# Minibinder variants against a bacterial gamma-glutamylcyclotransferase family protein

The target is a gamma-glutamylcyclotransferase family protein from bacteria.

Target sequence: MPDDFAAMKLFVYGTLMRGMSRHRYLKQSRYLDAARLQAELYDLGRYPGIKAGSSFVMGELYEVDAQTLAQIDAVEDYKPDDEINSLYVRRLVEVTCMSDGRTTTAFAYFYNGPVHEHWRIAHGDYRRYYSSMRESSKKL

Starting binder sequence: ELEIDEETWDAANRLYRRMVALSDEPFPPLRSEEGFARAYRFLRRAAERGELDERGLRVLRRMRRYLER

The two are predicted to dock like this:
């Protein structure tokens, strides 16, 4: 039976994660698990982005409602009826849950602009990357 | 020292990322005021080569205002 409950899942890997600058948009959302997604992670300056690819990106999985998703669409400049002009595009993807290794379907935001390979975060972990970058800034 | 509004930062970053990706130059991501000045100089050279459209030239002029104050 279809569920009347409109529970949707969102995989986040950057500024929406716990302890990051945009996490407030998920304060009312239920944290489900740590997760990973097959994709490539890039440093875009003030925020990261992902492109389709064969590497892995570490992140967090949340249960979101439609209102929360619409707010995050606006934050990510995702235009569902004009994807070509969107900064990020939202896609439904398969992610691996770290607690049990099972896969589930979740939304994720893919950066829609060009990237340079020198911006790649090869290990796929923006929290680690961001922490490393902040430590370097604090030393002299 | 530069008080760059968020709209200008966003526009500058979008243009910068596009032009750096096309150039094969290993420029870093734009995140700081120091980087803003370097990004401006790079984009000005792109404009001199005719590589920016009207919207890009408008962004470049907005960036210049902050740097020539």
């Amino acid at each position: 039976m279809p569920d009347d409950f409109a529970a949707m899942k969102l995989f986040v890997y950057g500024t929406l994660m716990r302890g990051m600058s945009r996490h407030r948009y998920l304060k009312q959302s239920r944290y489900l698990d740590a997760a990973r997604l097959q994709a490539e992670l890039y440093d875009l300056g003030r925020y990261p982005g992902i492109k389709a690819g064969s590497s892995f990106v570490m992140g967090e999985l949340y249960e979101v409602d439609a209102q929360t998703l619409a707010q995050i669409d606006a934050v990510e400049d995702y235009k569902p009826d004009d994807e070509i002009n969107s900064l990020y595009v939202r896609r439904l993807v398969e992610v691996t849950c770290m607690s049990d290794g099972r896969t589930t379907t979740a939304f994720a935001y893919f950066y829609n602009g060009p990237v340079h390979e020198h911006w790649r975060i090869a290990h796929g972990d923006y929290r680690r990357y961001y922490s490393s970058m902040r430590e370097s800034s604090k030393k002299l | 020292e530069l008080e760059i509004d968020e709209e200008t930062w966003d526009a500058a970053n979008r243009l910068y990322r596009r032009m750096v990706a096309l150039s094969d130059e290993p420029f870093p991501p734009l995140r700081s005021e120091e980087g803003f000045a370097r990004a401006y100089r790079f984009l000005r050279r792109a404009a001199e080569r005719g590589e920016l459209d009207e919207r890009g030239l408008r962004v470049l002029r907005r960036m210049r205002r902050y740097l020539e104050r």

All structures and binding outcomes described here are computed predictions, and none has been measured.

## 1. Candidate E6R/R14G

Both changes lie in the binder's first helix, where E6 grazes target R22, and R14 forms a salt bridge with target D77 and packs against L87. With E6R/R14G included, the binder is predicted to fall far short of the starting design, the best design so far. No reliable pose emerges. Glycine gives up the salt bridge and tends to weaken helices, while R6 may repel target R22, so either change could be responsible.

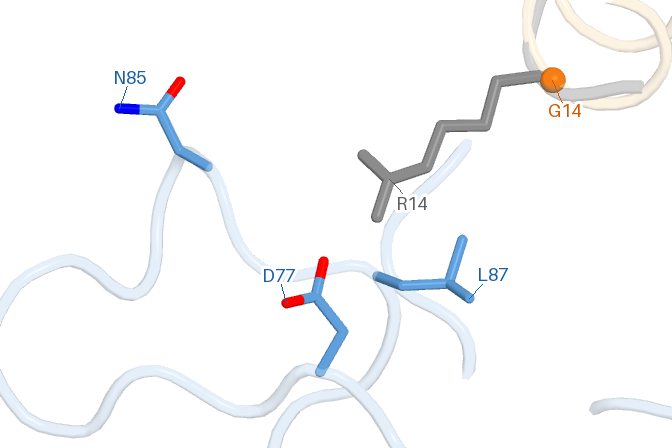
R14G overlaid on the earlier pose near target D77, N85 and L87, with the old side chain gray, the new one orange and target residues blue. Here and below, any dashes link polar atoms that lie close in one sampled model; a bond that most other predictions lack is treated as absent in the text.

## 2. Candidate P29M/R31M

In the binder's loop, P29 rests on target D43 and W119. Binder R31 forms a salt bridge with target D43, hydrogen-bonds to the G45 backbone and packs against G45 and M133. After P29M/R31M, the binder is expected to hold the target far more loosely than the best design so far does. Its placement is uncertain. Methionine supplies neither arginine's polar bonds nor proline's rigidity, and both losses may matter.

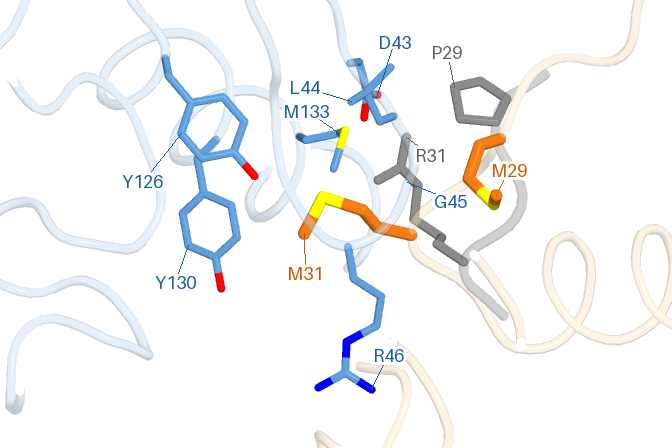
P29M/R31M with target D43, L44, G45, R46, Y126, Y130 and M133.

## 3. Candidate V20F

Binder V20, in the first helix, packs against target H116 and W119. With V20F in place, modelled engagement of the target is much worse than for the best design so far. The model finds no convincing arrangement, perhaps because a phenyl ring is too large for the space valine fills.

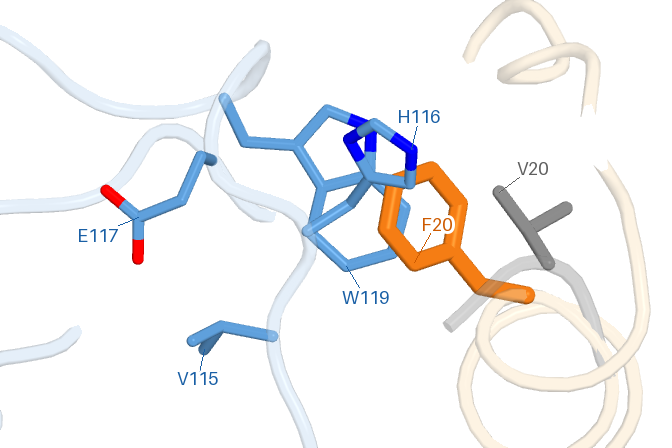
V20F overlaid on the earlier pose near target V115, H116, E117 and W119.

## 4. Candidate P28H

Binder loop residue P28 only brushes target W119. Following P28H, the complex is predicted to be much less stable than with the best design so far, and its geometry is unresolved. So slight a contact hardly explains this; proline may instead hold the loop in shape for its neighbors.

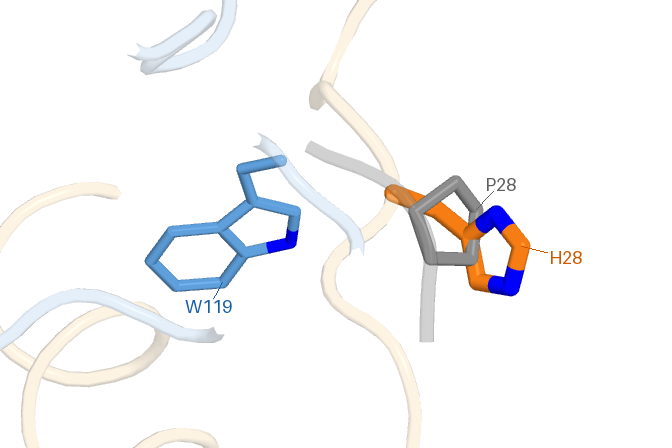
P28H overlaid on the earlier pose beside target W119.

## 5. Candidate E6R/L30D

Binder E6 lies at the edge of target R22, and loop residue L30 lightly touches target L44, G45 and R46. Against the target, E6R/L30D performs far worse in the prediction than the best design so far. No dependable pose results. Aspartate may put a charge where the loop prefers a nonpolar residue, but its effect cannot be separated from that of E6R.

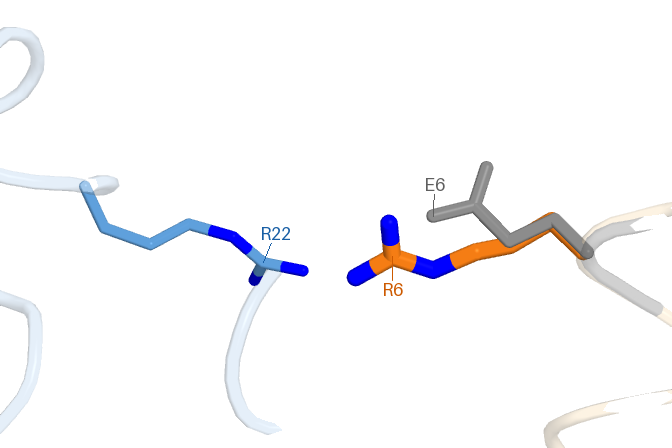
E6R overlaid on the earlier pose beside target R22.

## 6. Candidate F27I

Binder F27, in the loop, hydrogen-bonds to target W119 through its backbone. Under F27I, interaction with the target is predicted to be strongly disfavored relative to the best design so far. The binder cannot be placed with confidence. Isoleucine has the same backbone groups, so the aromatic ring may serve to support the fold that presents them.

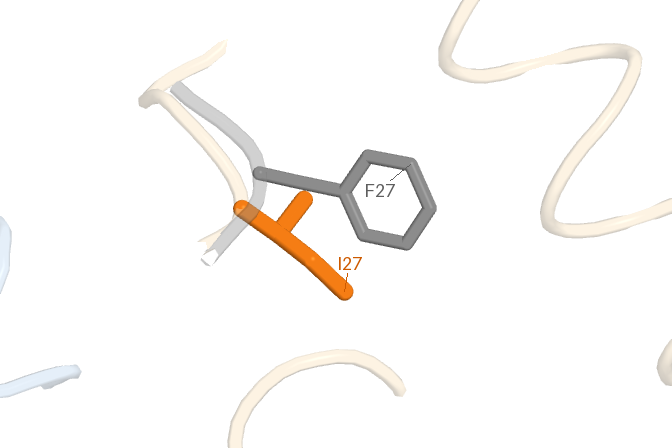
F27I, with no target residue near enough to be drawn.

## 7. Candidate P28N/P29F

In the binder's loop, P28 skims target W119 and P29 lies against target D43 and W119. As long as P28N/P29F is included, the binder is expected to underperform the best design so far by a wide margin. The pose is again indeterminate. Removing consecutive prolines probably loosens the loop, and phenylalanine may also crowd the interface.

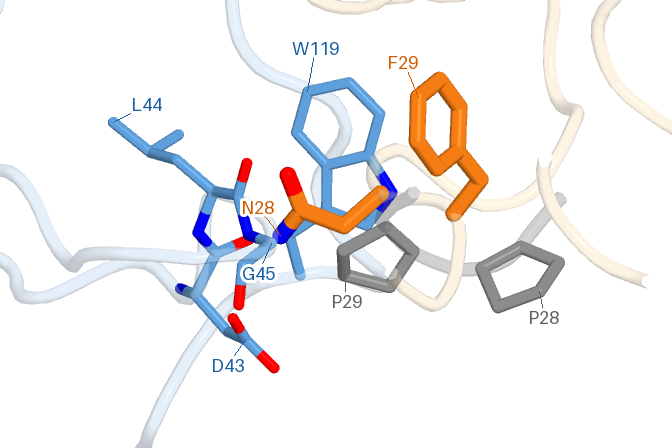
P28N/P29F overlaid on the earlier pose near target D43, L44, G45 and W119.

## 8. Candidate P26A

Binder loop residue P26 packs against target H118. After P26A, the binder is predicted to hold on about as tightly as the best design so far does. A26 keeps the H118 contact, suggesting that a small side chain suffices here. The change is not carried forward.

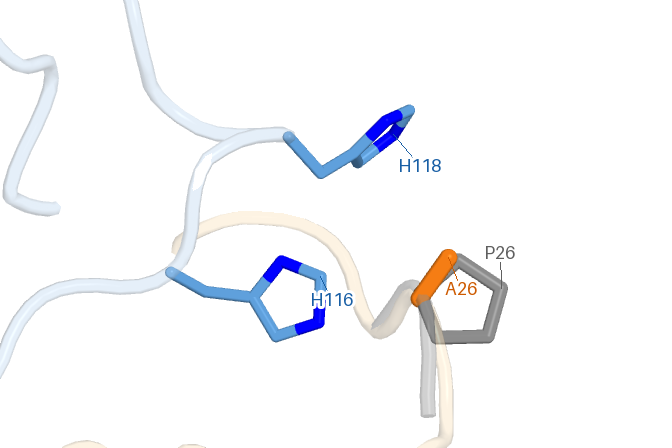
P26A with target H116 and H118.

## 9. Candidate E6D/W9K

In the binder's first helix, E6 makes marginal contact with target R22, and W9 packs against target R46. With E6D/W9K in place, the target is predicted to be engaged far less well than by the best design so far. No trustworthy complex is obtained. Lysine replaces an aromatic face suited to arginine with a like charge, a plausible penalty, although E6D may contribute.

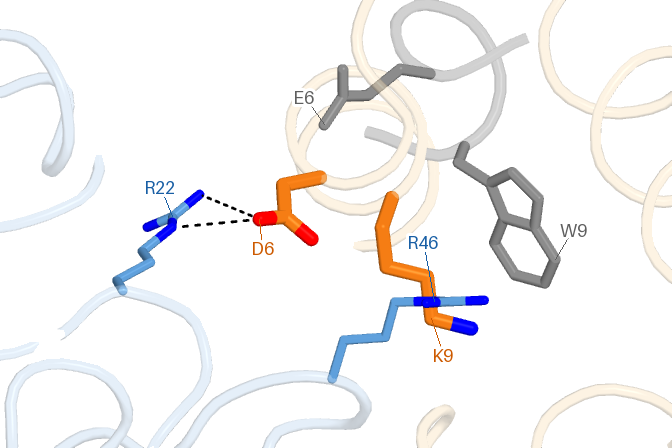
E6D/W9K with target R22 and R46.

## 10. Candidate R14W/P29H

Binder R14 pairs with target D77 and leans on L87, while binder P29 contacts target D43 and W119. Following R14W/P29H, the computed complex is far less stable than that of the best design so far, with no well-defined pose. Tryptophan cannot form the salt bridge, and histidine lacks proline's backbone constraint. Both positions may be sensitive, but neither is tested alone.

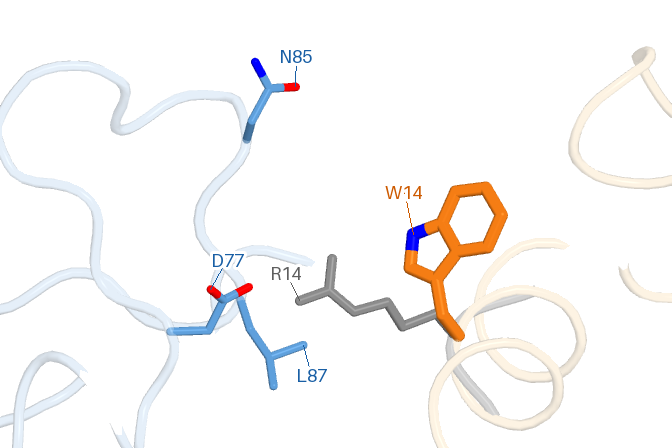
R14W overlaid on the earlier pose near target D77, N85 and L87.

## 11. Candidate L30F

Binder L30 sits in the loop, just reaching target L44, G45 and R46. In the prediction, L30F performs much worse against the target than the best design so far. Its binding mode is unresolved. Leucine's faint contacts offer little explanation, though a bulky ring might distort the loop between binder P29 and R31.

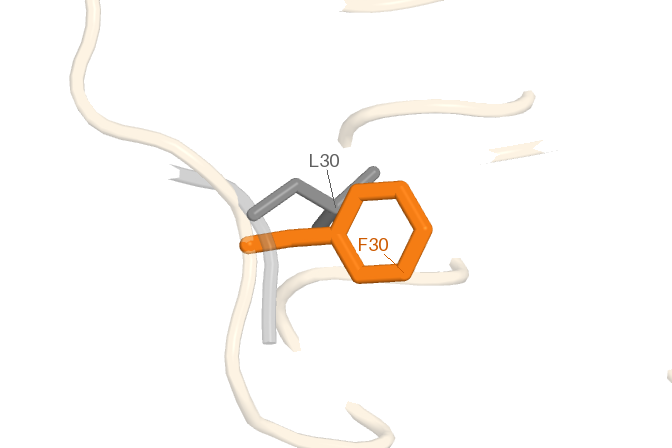
L30F, with no target residue within drawing range.

## 12. Candidate R18F

Binder R18, in the first helix, has only glancing contact with target P114. Under R18F, interaction with the target is predicted to be favored over that of the best design so far. F18 packs against target P114, while binder V20 loses its packing on target H116. An aromatic ring against proline plausibly explains the gain. R18F is carried forward.

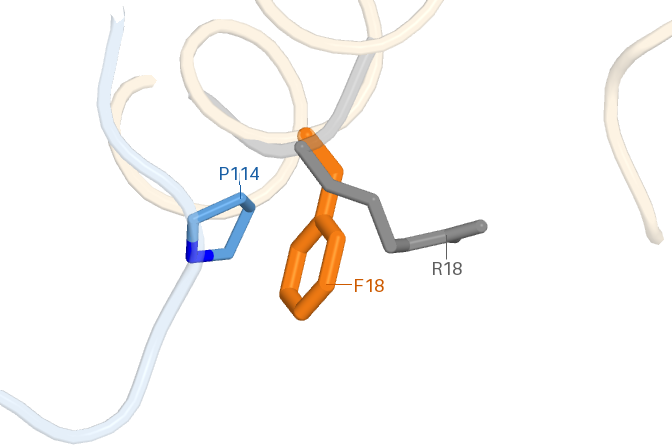
R18F beside target P114.

## 13. Candidate D24F

Binder D24, in the loop, grazes target H116. With D24F added, the binder is expected to trail far behind the best design so far, which now carries R18F. No credible pose is found. A large hydrophobic side chain may be unable to take over aspartate's role in shaping the turn out of the helix.

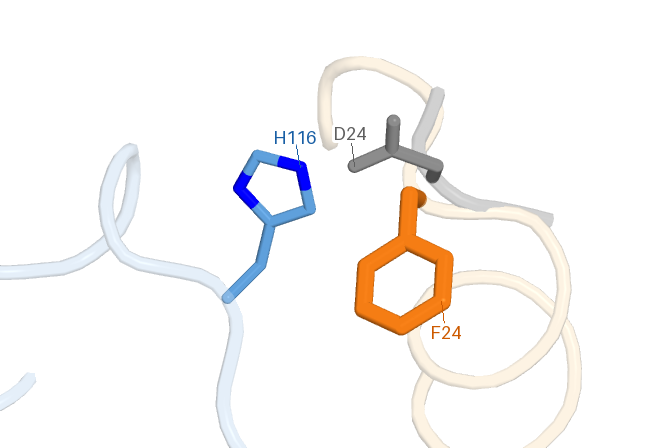
D24F overlaid on the earlier pose beside target H116.

## 14. Candidate P26I

Binder P26 rests against target H118. After P26I, the binder is predicted to grip the target much more loosely than the best design so far does. I26 still packs on H118, so the contacts do not explain the drop. Since alanine is tolerated in the starting design, isoleucine's branched bulk is a likelier cause than the loss of proline.

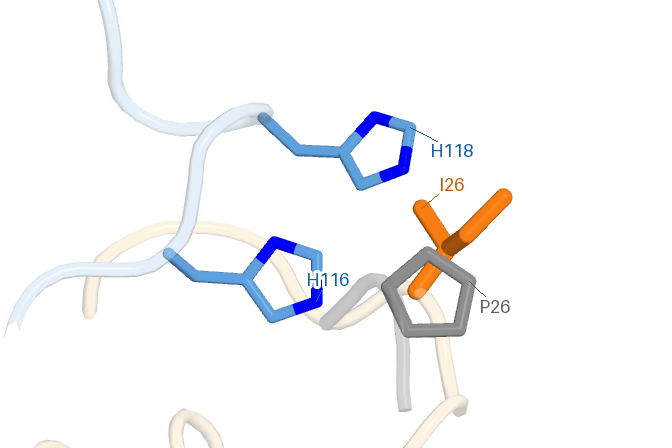
P26I with target H116 and H118.

## 15. Candidate A21V/L67V

Binder A21, in the first helix, packs on target P114; L67, in the third, has no persistent target contact. With A21V/L67V in place, predicted engagement is better than for the best design so far. V21 reaches target P114, V115, H116 and W119, while binder F18 no longer packs on P114 and V67 makes no steady contact. Valine's broader packing at position 21 is a plausible reason, though neither change is isolated. Both are carried forward alongside R18F.

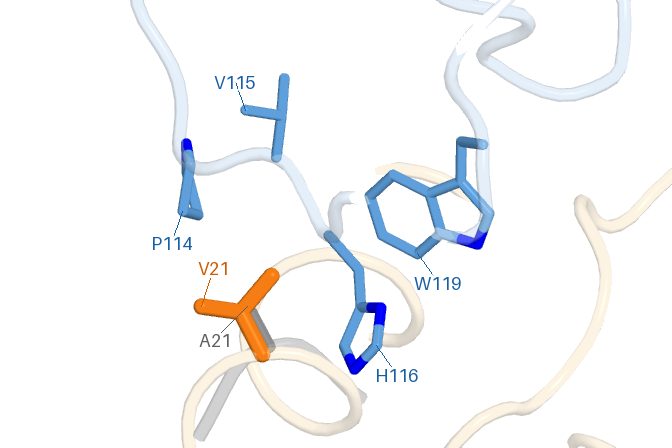
A21V with target P114, V115, H116 and W119.

## 16. Candidate V20A/L30P

Binder V20 now packs only on target W119, and binder L30 brushes target G45 and R46. Following V20A/L30P, the complex is predicted to be more stable than with the best design so far. A20 and P30 keep those contacts. Binder P26 gains a backbone hydrogen bond to target W119, and P29 trades packing on target D43 for L44, while binder E25 loses its backbone hydrogen bond to target H116. A smaller residue at 20 and a stiffer loop may let the binder settle around W119, but the two contributions cannot be separated. Both changes are kept.

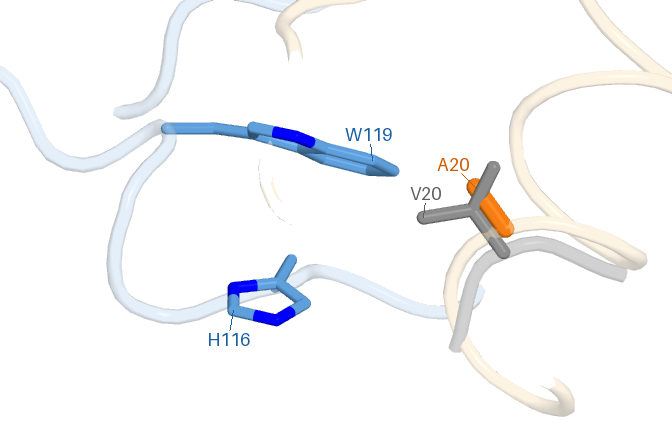
V20A with target H116 and W119.

## Final design and target preferences

The best design overall carries R18F/V20A/A21V/L30P/L67V. It has a confidently modelled interface and is predicted to bind far better than the starting design.

Final binder sequence: ELEIDEETWDAANRLYRFMAVLSDEPFPPPRSEEGFARAYRFLRRAAERGELDERGLRVLRRMRRYVER

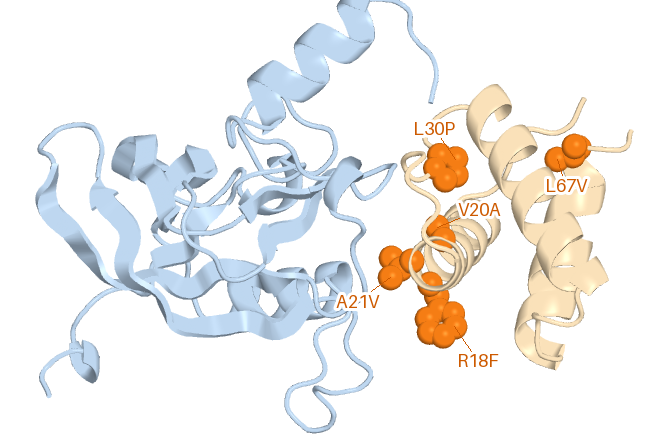
The final complex, with the target pale blue, the binder pale orange and side chains that differ from the start shown as orange spheres.

The predictions favor compact nonpolar residues around target P114 to W119: alanine at binder position 20, valine at 21, and proline or alanine at 26. Phenylalanine is favored over arginine at 18, although its packing on target P114 does not persist.

They also favor a proline-rich binder loop, with F27 followed by P28, P29 and P30. The backbones of P26 and F27 hydrogen-bond to target W119, P29 packs on target L44 and W119, and D24 hydrogen-bonds to target H116.

Charged and aromatic residues complete the modelled interface. Binder R14 and R31 form salt bridges with target D77 and D43, while binder E6 pairs with target R46 and W9 packs against it. Support for these four comes only from contacts and paired changes. Binder R17, never varied, hydrogen-bonds to target Y47, Y111 and the L44 backbone and packs on L44, Y111 and W119.

The predictions argue against phenylalanine at binder positions 20, 24 or 30, isoleucine at 26 or 27, and histidine at 28. Even residues with little target contact can be costly to replace, probably because they shape the loop that meets target W119.